Q: What is the target, and where is the site?

A: It is a bacterial addiction module toxin of the RelE/StbE family. The site spans several strands and the neighboring loops and helices. All structures and binding effects here are computed rather than measured.

Q: The target sequence is: MTAYKFVTTTTFDKEFKKLDKNVQKIIAKYIKSNLINSTNPFLKGKALTANLKGIWRYRIMNYRLLVEIKEEKFIIKALSIGHRREIYNLK

The starting minibinder, our first incumbent, is: MKEKLTKEEAKLLLLKFISLYGDDDVKISEEQFEEAVELLIKYPKNLAINAIEAMKDSKNAGFFVTSIKYLLENQ

The two are predicted to dock like this:
């Protein structure tokens, strides 16, 4: 089995930095425990829809982590992180 | 303020919407998703965001693209 690498994007990094420090710790712990070097990243995630291939969501308390899972490259790419009540932070 | 979303930004906005309300509340085809992306990039960024935010209380995701179009056209 090949372990997945976890990488981030500029959008994810900006959103992560805006979060409260305690929330950052919770999310970082989740990523470390479940995604970094995972051999099965799909286990705790949910495909966003069957028709949006490779896009997965993880629920971390009241926050949502969006990723693209590139199965061919064994890469999990973090697209976005945010509170479940926030739709858009691109301003 | 009249800046438009790129396709990647519009895709991310829609993914965030779908993610927050779950696949149980919003079921769209790949074709409907792409149609929504093409619609959102035609309008100023603030109007596109406002339309998506107005949809967050909707229980009728079956007419997702139509609802977006209505909200964008009635500005």
């Amino acid at each position: 089995m090949t372990a997945y690498k976890f990488v981030t994007t500029t959008t994810f990094d900006k959103e992560f930095k805006k979060l409260d420090k305690n929330v950052q710790k919770i999310i970082a712990k989740y990523i470390k425990s479940n995604l970094i070097n995972s051999t099965n990243p799909f286990l705790k995630g949910k495909a966003l829809t069957a028709n949006l291939k490779g896009i997965w969501r993880y629920r971390i308390m009241n926050y949502r982590l969006l990723v693209e899972i590139k199965e061919e490259k064994f890469i999990i790419k973090a697209l976005s992180i945010g509170h479940r009540r926030e739709i858009y932070n691109l301003k | 303020m009249k800046e438009k979303l790129t396709k990647e930004e519009a895709k991310l906005l829609l993914l965030k919407f779908i993610s927050l309300y779950g696949d149980d509340d919003v079921k769209i085809s790949e074709e409907q998703f792409e149609e929504a992306v093409e619609l959102l990039i035609k309008y100023p960024k603030n109007l596109a965001i406002n339309a998506i935010e107005a949809m967050k209380d909707s229980k009728n995701a079956g007419f997702f693209v139509t609802s977006i179009k209505y909200l964008l056209e009635n500005q």

Mutations are always in the binder. The first design has glycine in place of Ser19, which packs and makes a backbone hydrogen bond with target Arg57, and lysine in place of Glu53, which grazes target Ile87. Do you estimate that binding strengthens, weakens or holds?

A: It strengthens, by this estimate, making this the incumbent. Gly19 keeps the backbone bond, while Lys53 packs on target Tyr88 and Leu90 and hydrogen-bonds to the Tyr88 backbone. Lysine's reach may help, but neither mutation is isolated.

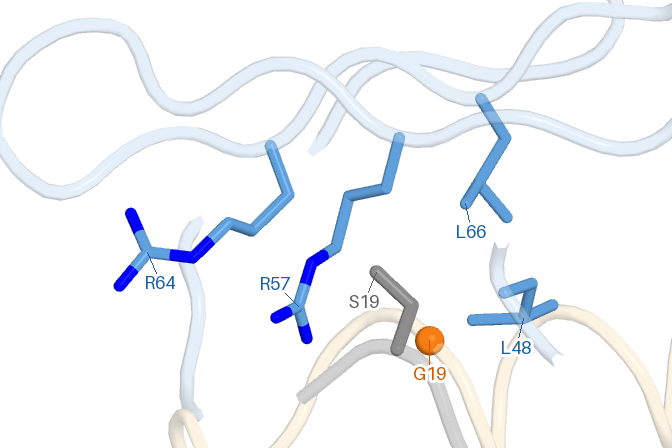
Glycine in place of Ser19 near target Arg57 and Arg64, with old side chains gray, new ones orange and target residues blue. Only one of the repeated predictions is pictured each time, with dashes for its possible hydrogen bonds; the text counts only contacts that most of the models share.

Q: What happens with tryptophan in place of Leu15, which packs on target Leu48 and Ile55, and arginine in place of Leu20, which packs on target Arg64 and Leu66?

A: Binding probably deteriorates. Trp15 touches target Ile55 and Leu66, and Arg20 hydrogen-bonds to target Ser80 and the Glu86 backbone. Binder Leu13, Lys16 and Ile18 lose packing, which may outweigh the gains.

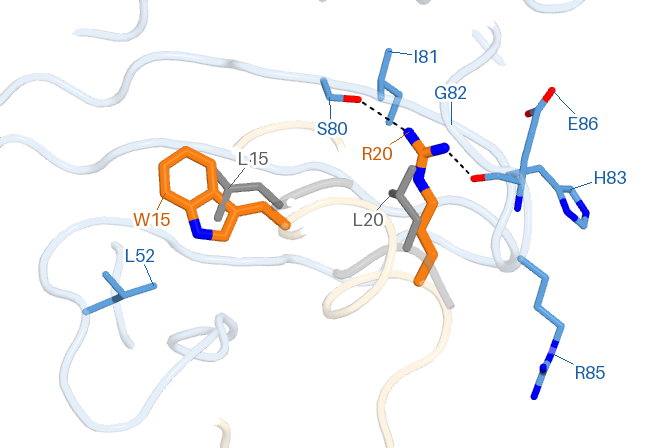
Tryptophan in place of Leu15 and arginine in place of Leu20, with target Leu52, Ser80 and Glu86.

Q: How does proline in place of Asp25, which brushes target Lys46, stack up against the incumbent?

A: Roughly level in the prediction, so it is not kept. Pro25 packs on target Lys46 and Leu48, perhaps offsetting binder Lys16's lost contact with target Leu90.

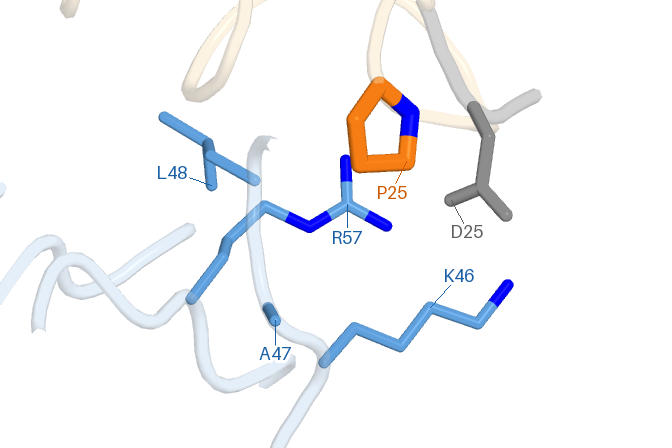
Proline in place of Asp25, with target Lys46 and Leu48.

Q: Binder Leu12 rests on target Thr11, and binder Phe33 on target Leu52. Does isoleucine in place of Leu12 with tyrosine in place of Phe33 bind more tightly?

A: No; predicted binding is weaker, with no reliable pose. Altered branching or the added hydroxyl could disturb close packing.

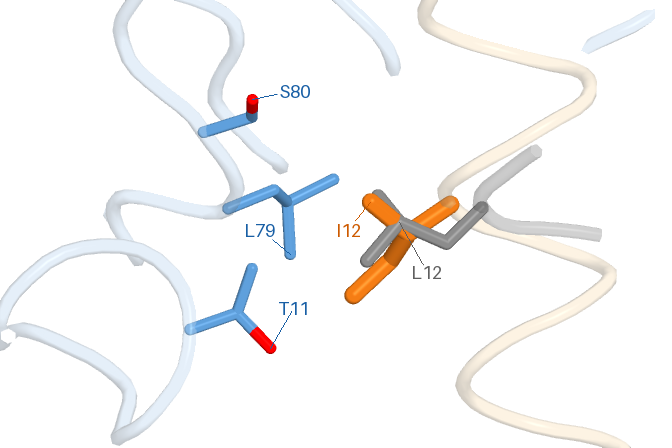
Isoleucine in place of Leu12, with target Thr11, Leu79 and Ser80.

Q: What is your estimate for lysine in place of Leu13, which packs on target Leu90?

A: It preserves binding, by this estimate, and the incumbent stays. Lys13 still touches Leu90, presumably through its hydrocarbon stem, and hydrogen-bonds to the target Lys91 backbone without evident benefit.

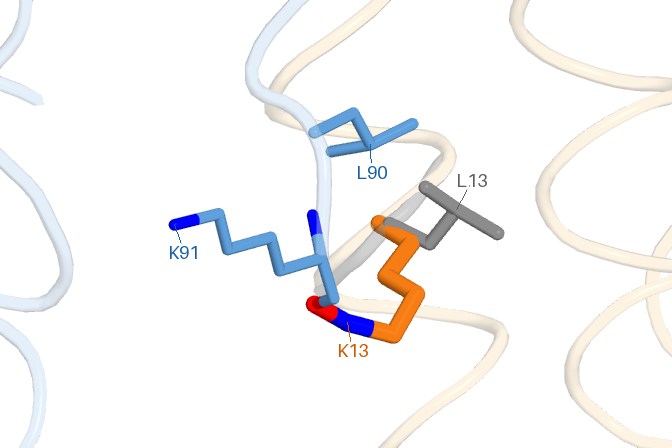
Lysine in place of Leu13, with target Leu90 and Lys91.

Q: What happens with lysine in place of Leu20, which lies against target Arg64 and Leu66, and alanine in place of Ile52, which skims target Leu90?

A: Binding probably deteriorates sharply, and the pose is uncertain. Positive charge near Arg64 may be unwelcome, or alanine may leave the binder poorly packed.

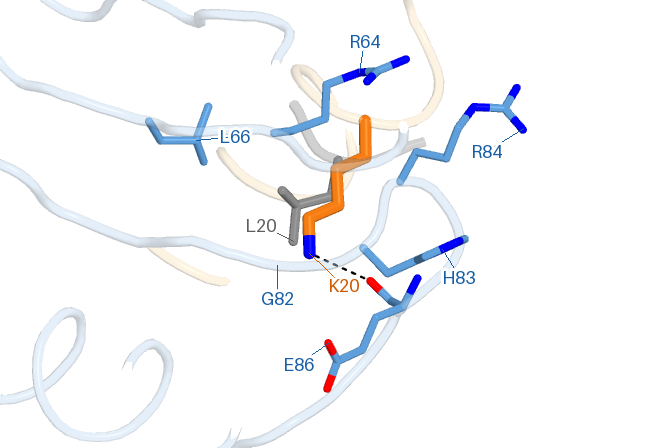
Lysine in place of Leu20, with target Arg64, Leu66 and Arg84.

Q: Binder Gly19 bonds through its backbone to target Arg57, while binder Asp23 has no steady partner. How does isoleucine in place of Gly19 with threonine in place of Asp23 compare?

A: It is predicted to fall behind. Ile19 packs on target Leu48, Arg57, Arg64 and Leu66 but loses the backbone bond; Thr23 finds no steady partner. Bulk at 19 may obstruct the backbone's approach.

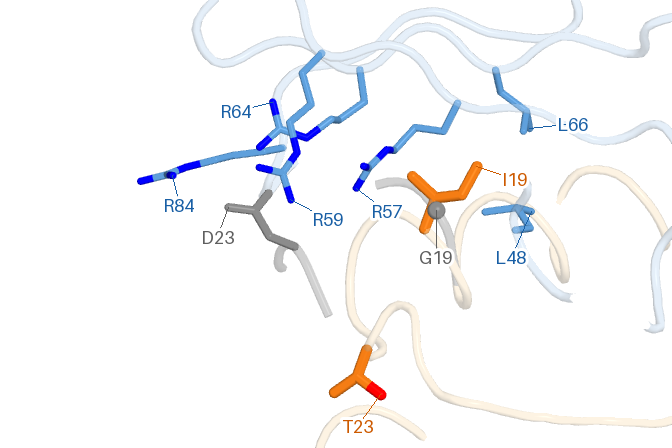
Isoleucine in place of Gly19 and threonine in place of Asp23, with target Leu48, Arg57 and Arg64.

Q: Binder Ile28 makes a backbone bond to target Asn51, and binder Lys53 engages target Tyr88 and Leu90. Is binding tighter with lysine in place of Ile28 and tryptophan in place of Lys53?

A: No; it is expected to be weaker, and no dependable pose emerges. Tryptophan may be unable to reproduce lysine's flexible reach, though either mutation could be responsible.

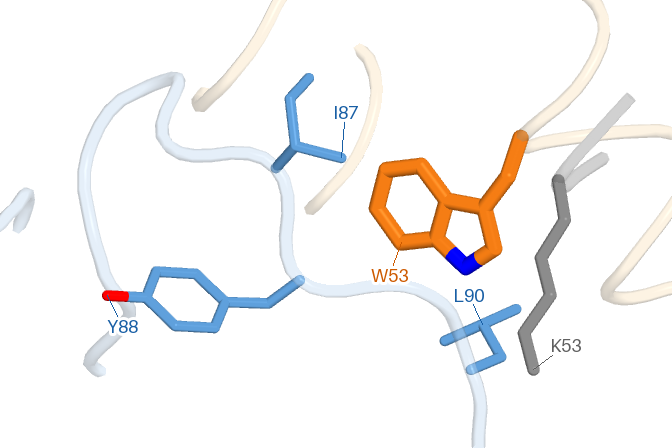
Tryptophan in place of Lys53, with target Ile87, Tyr88 and Leu90.

Q: Would you estimate stronger, weaker or unchanged binding with arginine in place of Leu15, which contacts target Leu48 and Ile55, and valine in place of Ile52, which grazes target Leu90?

A: Much weaker, by this estimate, with no trustworthy pose. Burying a charge against that hydrophobic patch is a plausible cost, but valine's share is unknown.

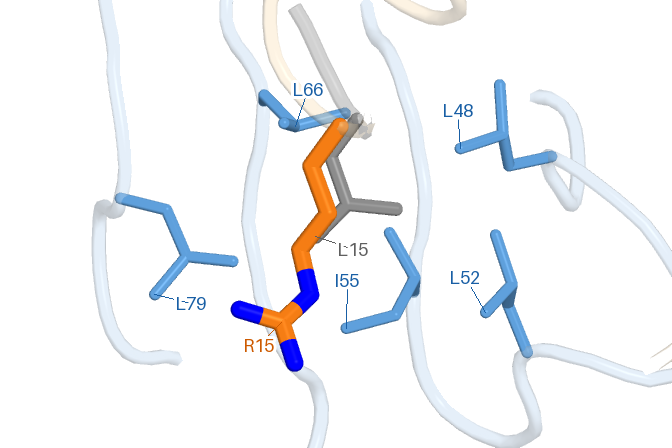
Arginine in place of Leu15, with target Leu48, Ile55 and Leu66.

Q: What happens with glutamate in place of Ser29, which just reaches target Asn51?

A: Binding probably stays level, so serine remains. Glu29 hydrogen-bonds to Asn51, but such a loop contact may do little more than replace bonds to water.

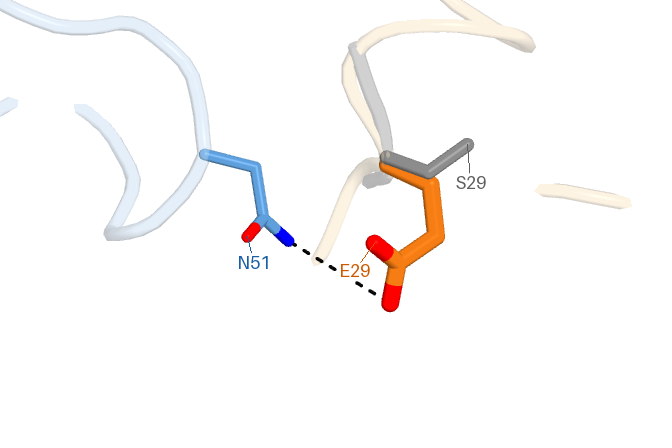
Glutamate in place of Ser29, with target Asn51.

Q: Binder Phe33 packs on target Leu52, and binder Lys56 on target Tyr88. Where does alanine in place of Phe33 with leucine in place of Lys56 stand?

A: Behind the incumbent in the prediction, with its placement unresolved. Both designs altering Phe33 lose ground, hinting that its ring matters, though each carries a second mutation.

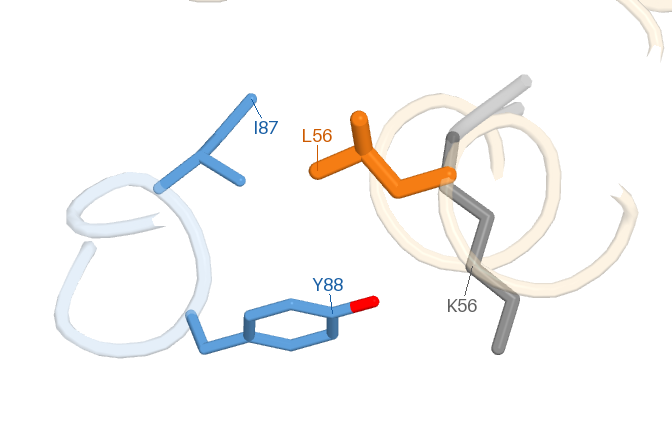
Leucine in place of Lys56, with target Ile87 and Tyr88.

Q: Does histidine in place of Asp23, which lacks a steady target contact, bind more tightly?

A: Yes, it is predicted to, and it becomes the incumbent. His23 has no steady partner either, so its own contacts do not explain the gain. Elsewhere, binder Lys16 bonds to the target Lys91 backbone, and binder Ile52 replaces Ile49 against target Leu90.

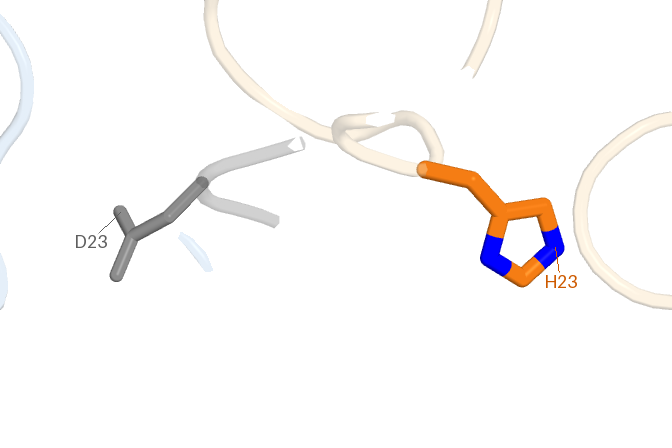
Histidine in place of Asp23, with the old binder laid onto the new pose.

Q: Binder Leu13 touches target Leu90, and binder Tyr21 packs on target His83, Arg84, Glu86, Ile87 and Leu90. What is your estimate for methionine in place of Leu13 with asparagine in place of Tyr21?

A: Binding weakens, by this estimate, and the pose shifts. Met13 keeps its contact, but Asn21 holds none steadily. Losing the broad ring is the likelier cause.

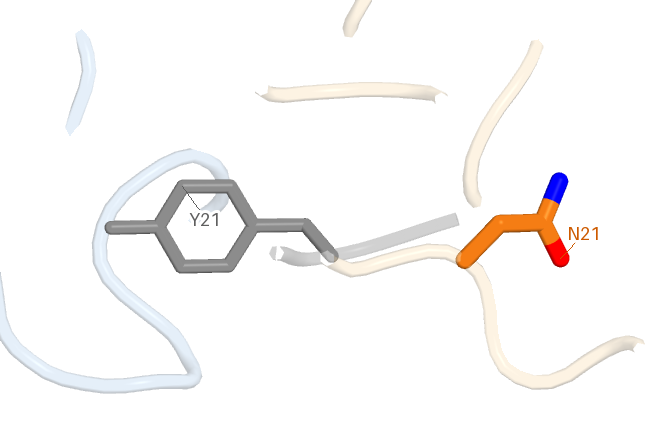
Asparagine in place of Tyr21, with the old binder laid onto the new pose.

Q: What happens with only arginine in place of Leu20, which now packs on target Arg64?

A: Binding probably deteriorates. Arg20 forms a salt bridge with target Glu15 and hydrogen bonds to target Ser80 and the Ile81 backbone, but leaves Arg64, while binder Tyr21 and Ile52 lose target Leu90. The new polar bonds apparently do not repay the lost packing.

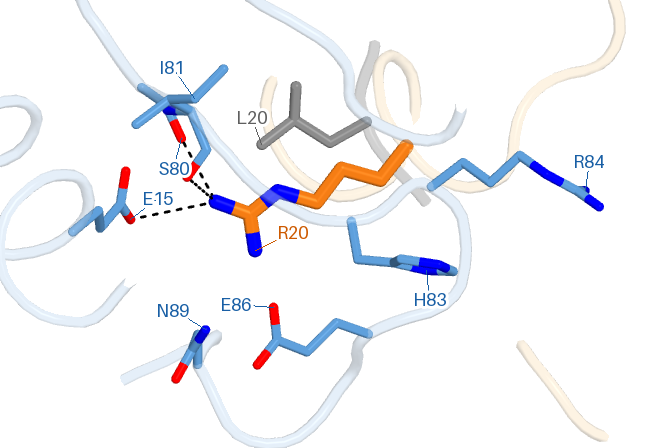
Arginine in place of Leu20, with target Glu15, Ser80 and Ile81.

Q: How does alanine in place of Leu15, which packs on target Ile55, with glutamate in place of Ile49, which packs on target Lys91, stack up?

A: Far behind, as modelled, and without a credible pose. Alanine may leave the hydrophobic patch uncovered, and glutamate may disrupt packing around its helix.

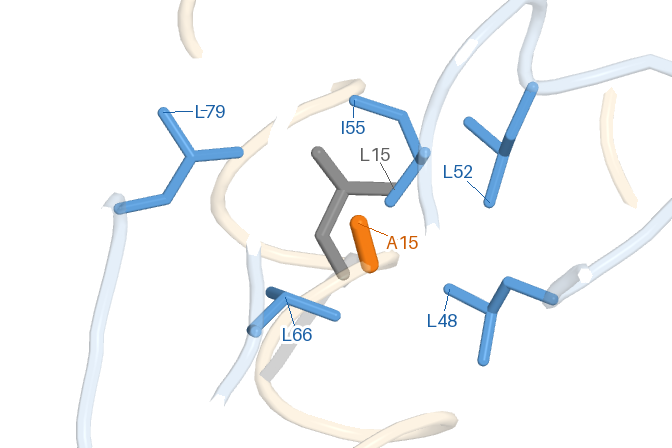
Alanine in place of Leu15, with target Leu48, Ile55 and Leu66.

Q: Binder Phe17 and Lys56 both touch target Ile87. Is binding tighter with arginine in place of Phe17 and alanine in place of Lys56?

A: Yes, by prediction, and both carry forward. Arg17 packs on target Ile87 and Leu90, Ala56 has no steady contact, and binder Asp24 gains backbone bonds to target Lys46 and Arg57. The binder may settle more closely, though the credit cannot be divided.

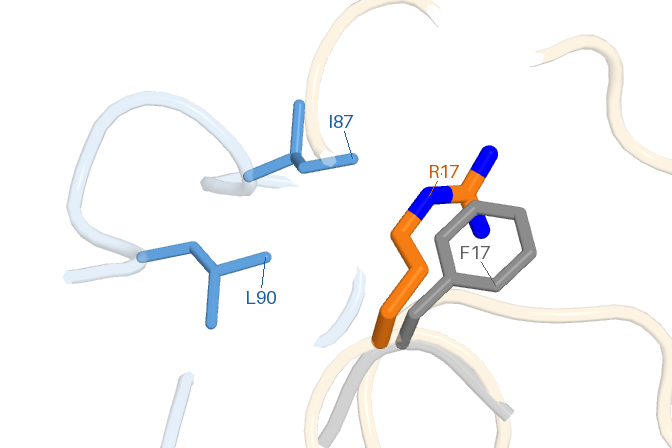
Arginine in place of Phe17, with target Ile87 and Leu90.

Q: What is your estimate for tryptophan in place of Leu15 alone, where leucine now contacts target Ile55?

A: It strengthens binding, by this estimate, giving a new incumbent. Trp15 spans target Leu48, Thr49 and Ile55, while binder Lys27 and Ile28 gain hydrogen bonds to the backbone of target Ala47 and Leu48. The larger ring seems to fill the patch better. Its earlier setback may reflect the accompanying Arg20, although the background also differs.

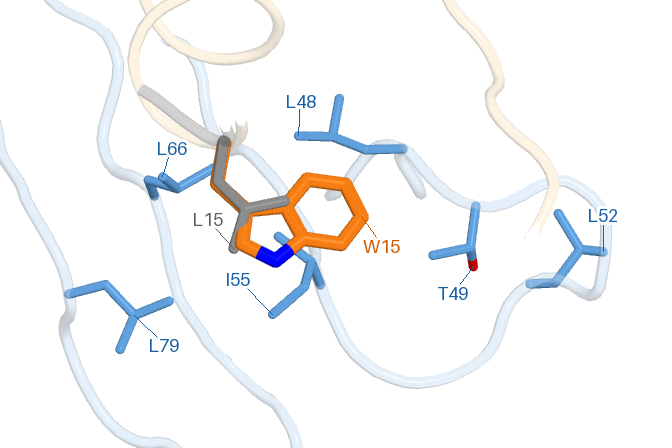
Tryptophan in place of Leu15, with target Leu48, Thr49 and Ile55.

Q: Binder Tyr21 packs on target Arg84, Glu86, Ile87 and Leu90; binder Leu72 has no steady target contact. What happens with phenylalanine in place of Tyr21 and alanine in place of Leu72?

A: Binding probably deteriorates greatly. Phe21 keeps those partners and Ala72 gains none, so their contacts do not explain it. Binder Arg17, Asp24 and Lys27 each lose an interaction.

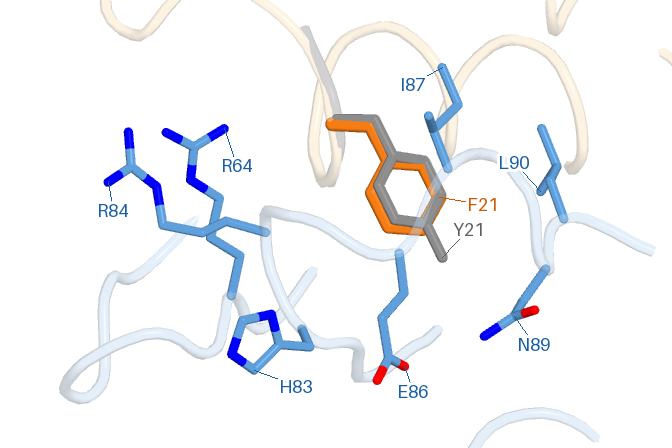
Phenylalanine in place of Tyr21, with target Arg84, Glu86, Ile87 and Leu90.

Q: How does phenylalanine in place of Tyr21 compare by itself, starting from the same contacts?

A: It is predicted to fall far behind. The pose shifts, Phe21 trades its packing for a backbone bond to target Arg57, and binder Leu20 and Gly22 lose target Arg64. The hydroxyl evidently matters, although no specific hydrogen bond accounts for it.

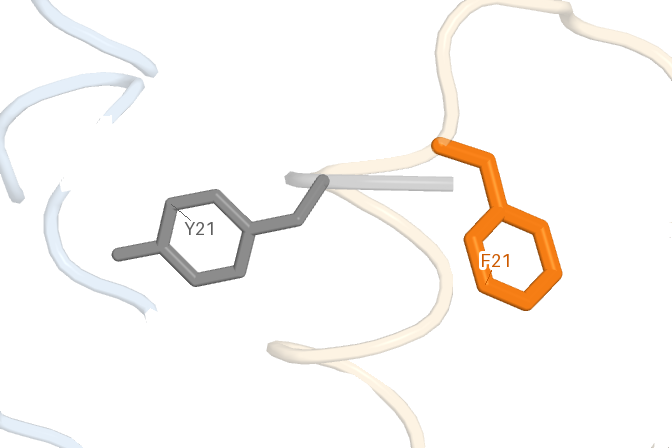
Phenylalanine in place of Tyr21, with the old binder laid onto the new pose.

Q: Which design is best overall?

A: The incumbent carrying Trp15, Arg17, Gly19, His23, Lys53 and Ala56. It is predicted to bind far better than the start, with a confidently modelled interface.

Its sequence is: MKEKLTKEEAKLLLWKRIGLYGHDDVKISEEQFEEAVELLIKYPKNLAINAIKAMADSKNAGFFVTSIKYLLENQ

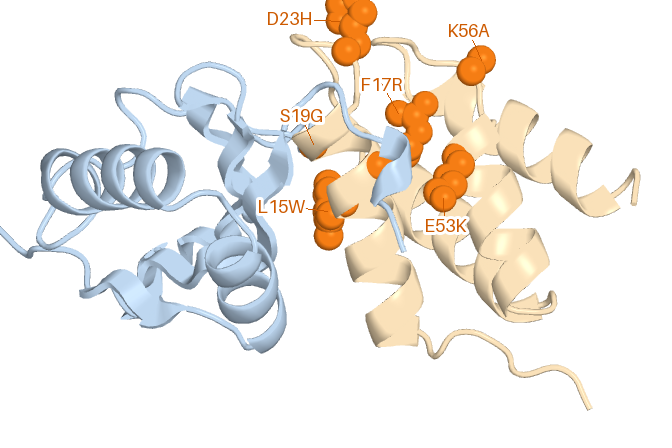
The final complex, with the target pale blue, the binder pale orange and side chains that differ from the start as orange spheres.

Q: What does this target want from a binder?

A: The predictions favor a large hydrophobic side chain at binder position 15 against target Leu48 and Ile55, glycine at 19 and leucine at 20 near target Arg57 and Arg64, and tyrosine at 21 against target Arg84, Glu86, Ile87 and Leu90. Long, flexible Arg17 and Lys53 appear to suit target Leu90. In the binder's loop, Asp24 and Asp25 pair with target Arg59, Arg64 and Lys46, while Ile28 makes backbone bonds to target Leu48 and Ala50.

They disfavor arginine at binder position 20 and removing the hydroxyl at 21. Less certainly, since the evidence comes from paired mutations, they discourage small or charged residues at 15, bulk at 19 and replacing Phe33.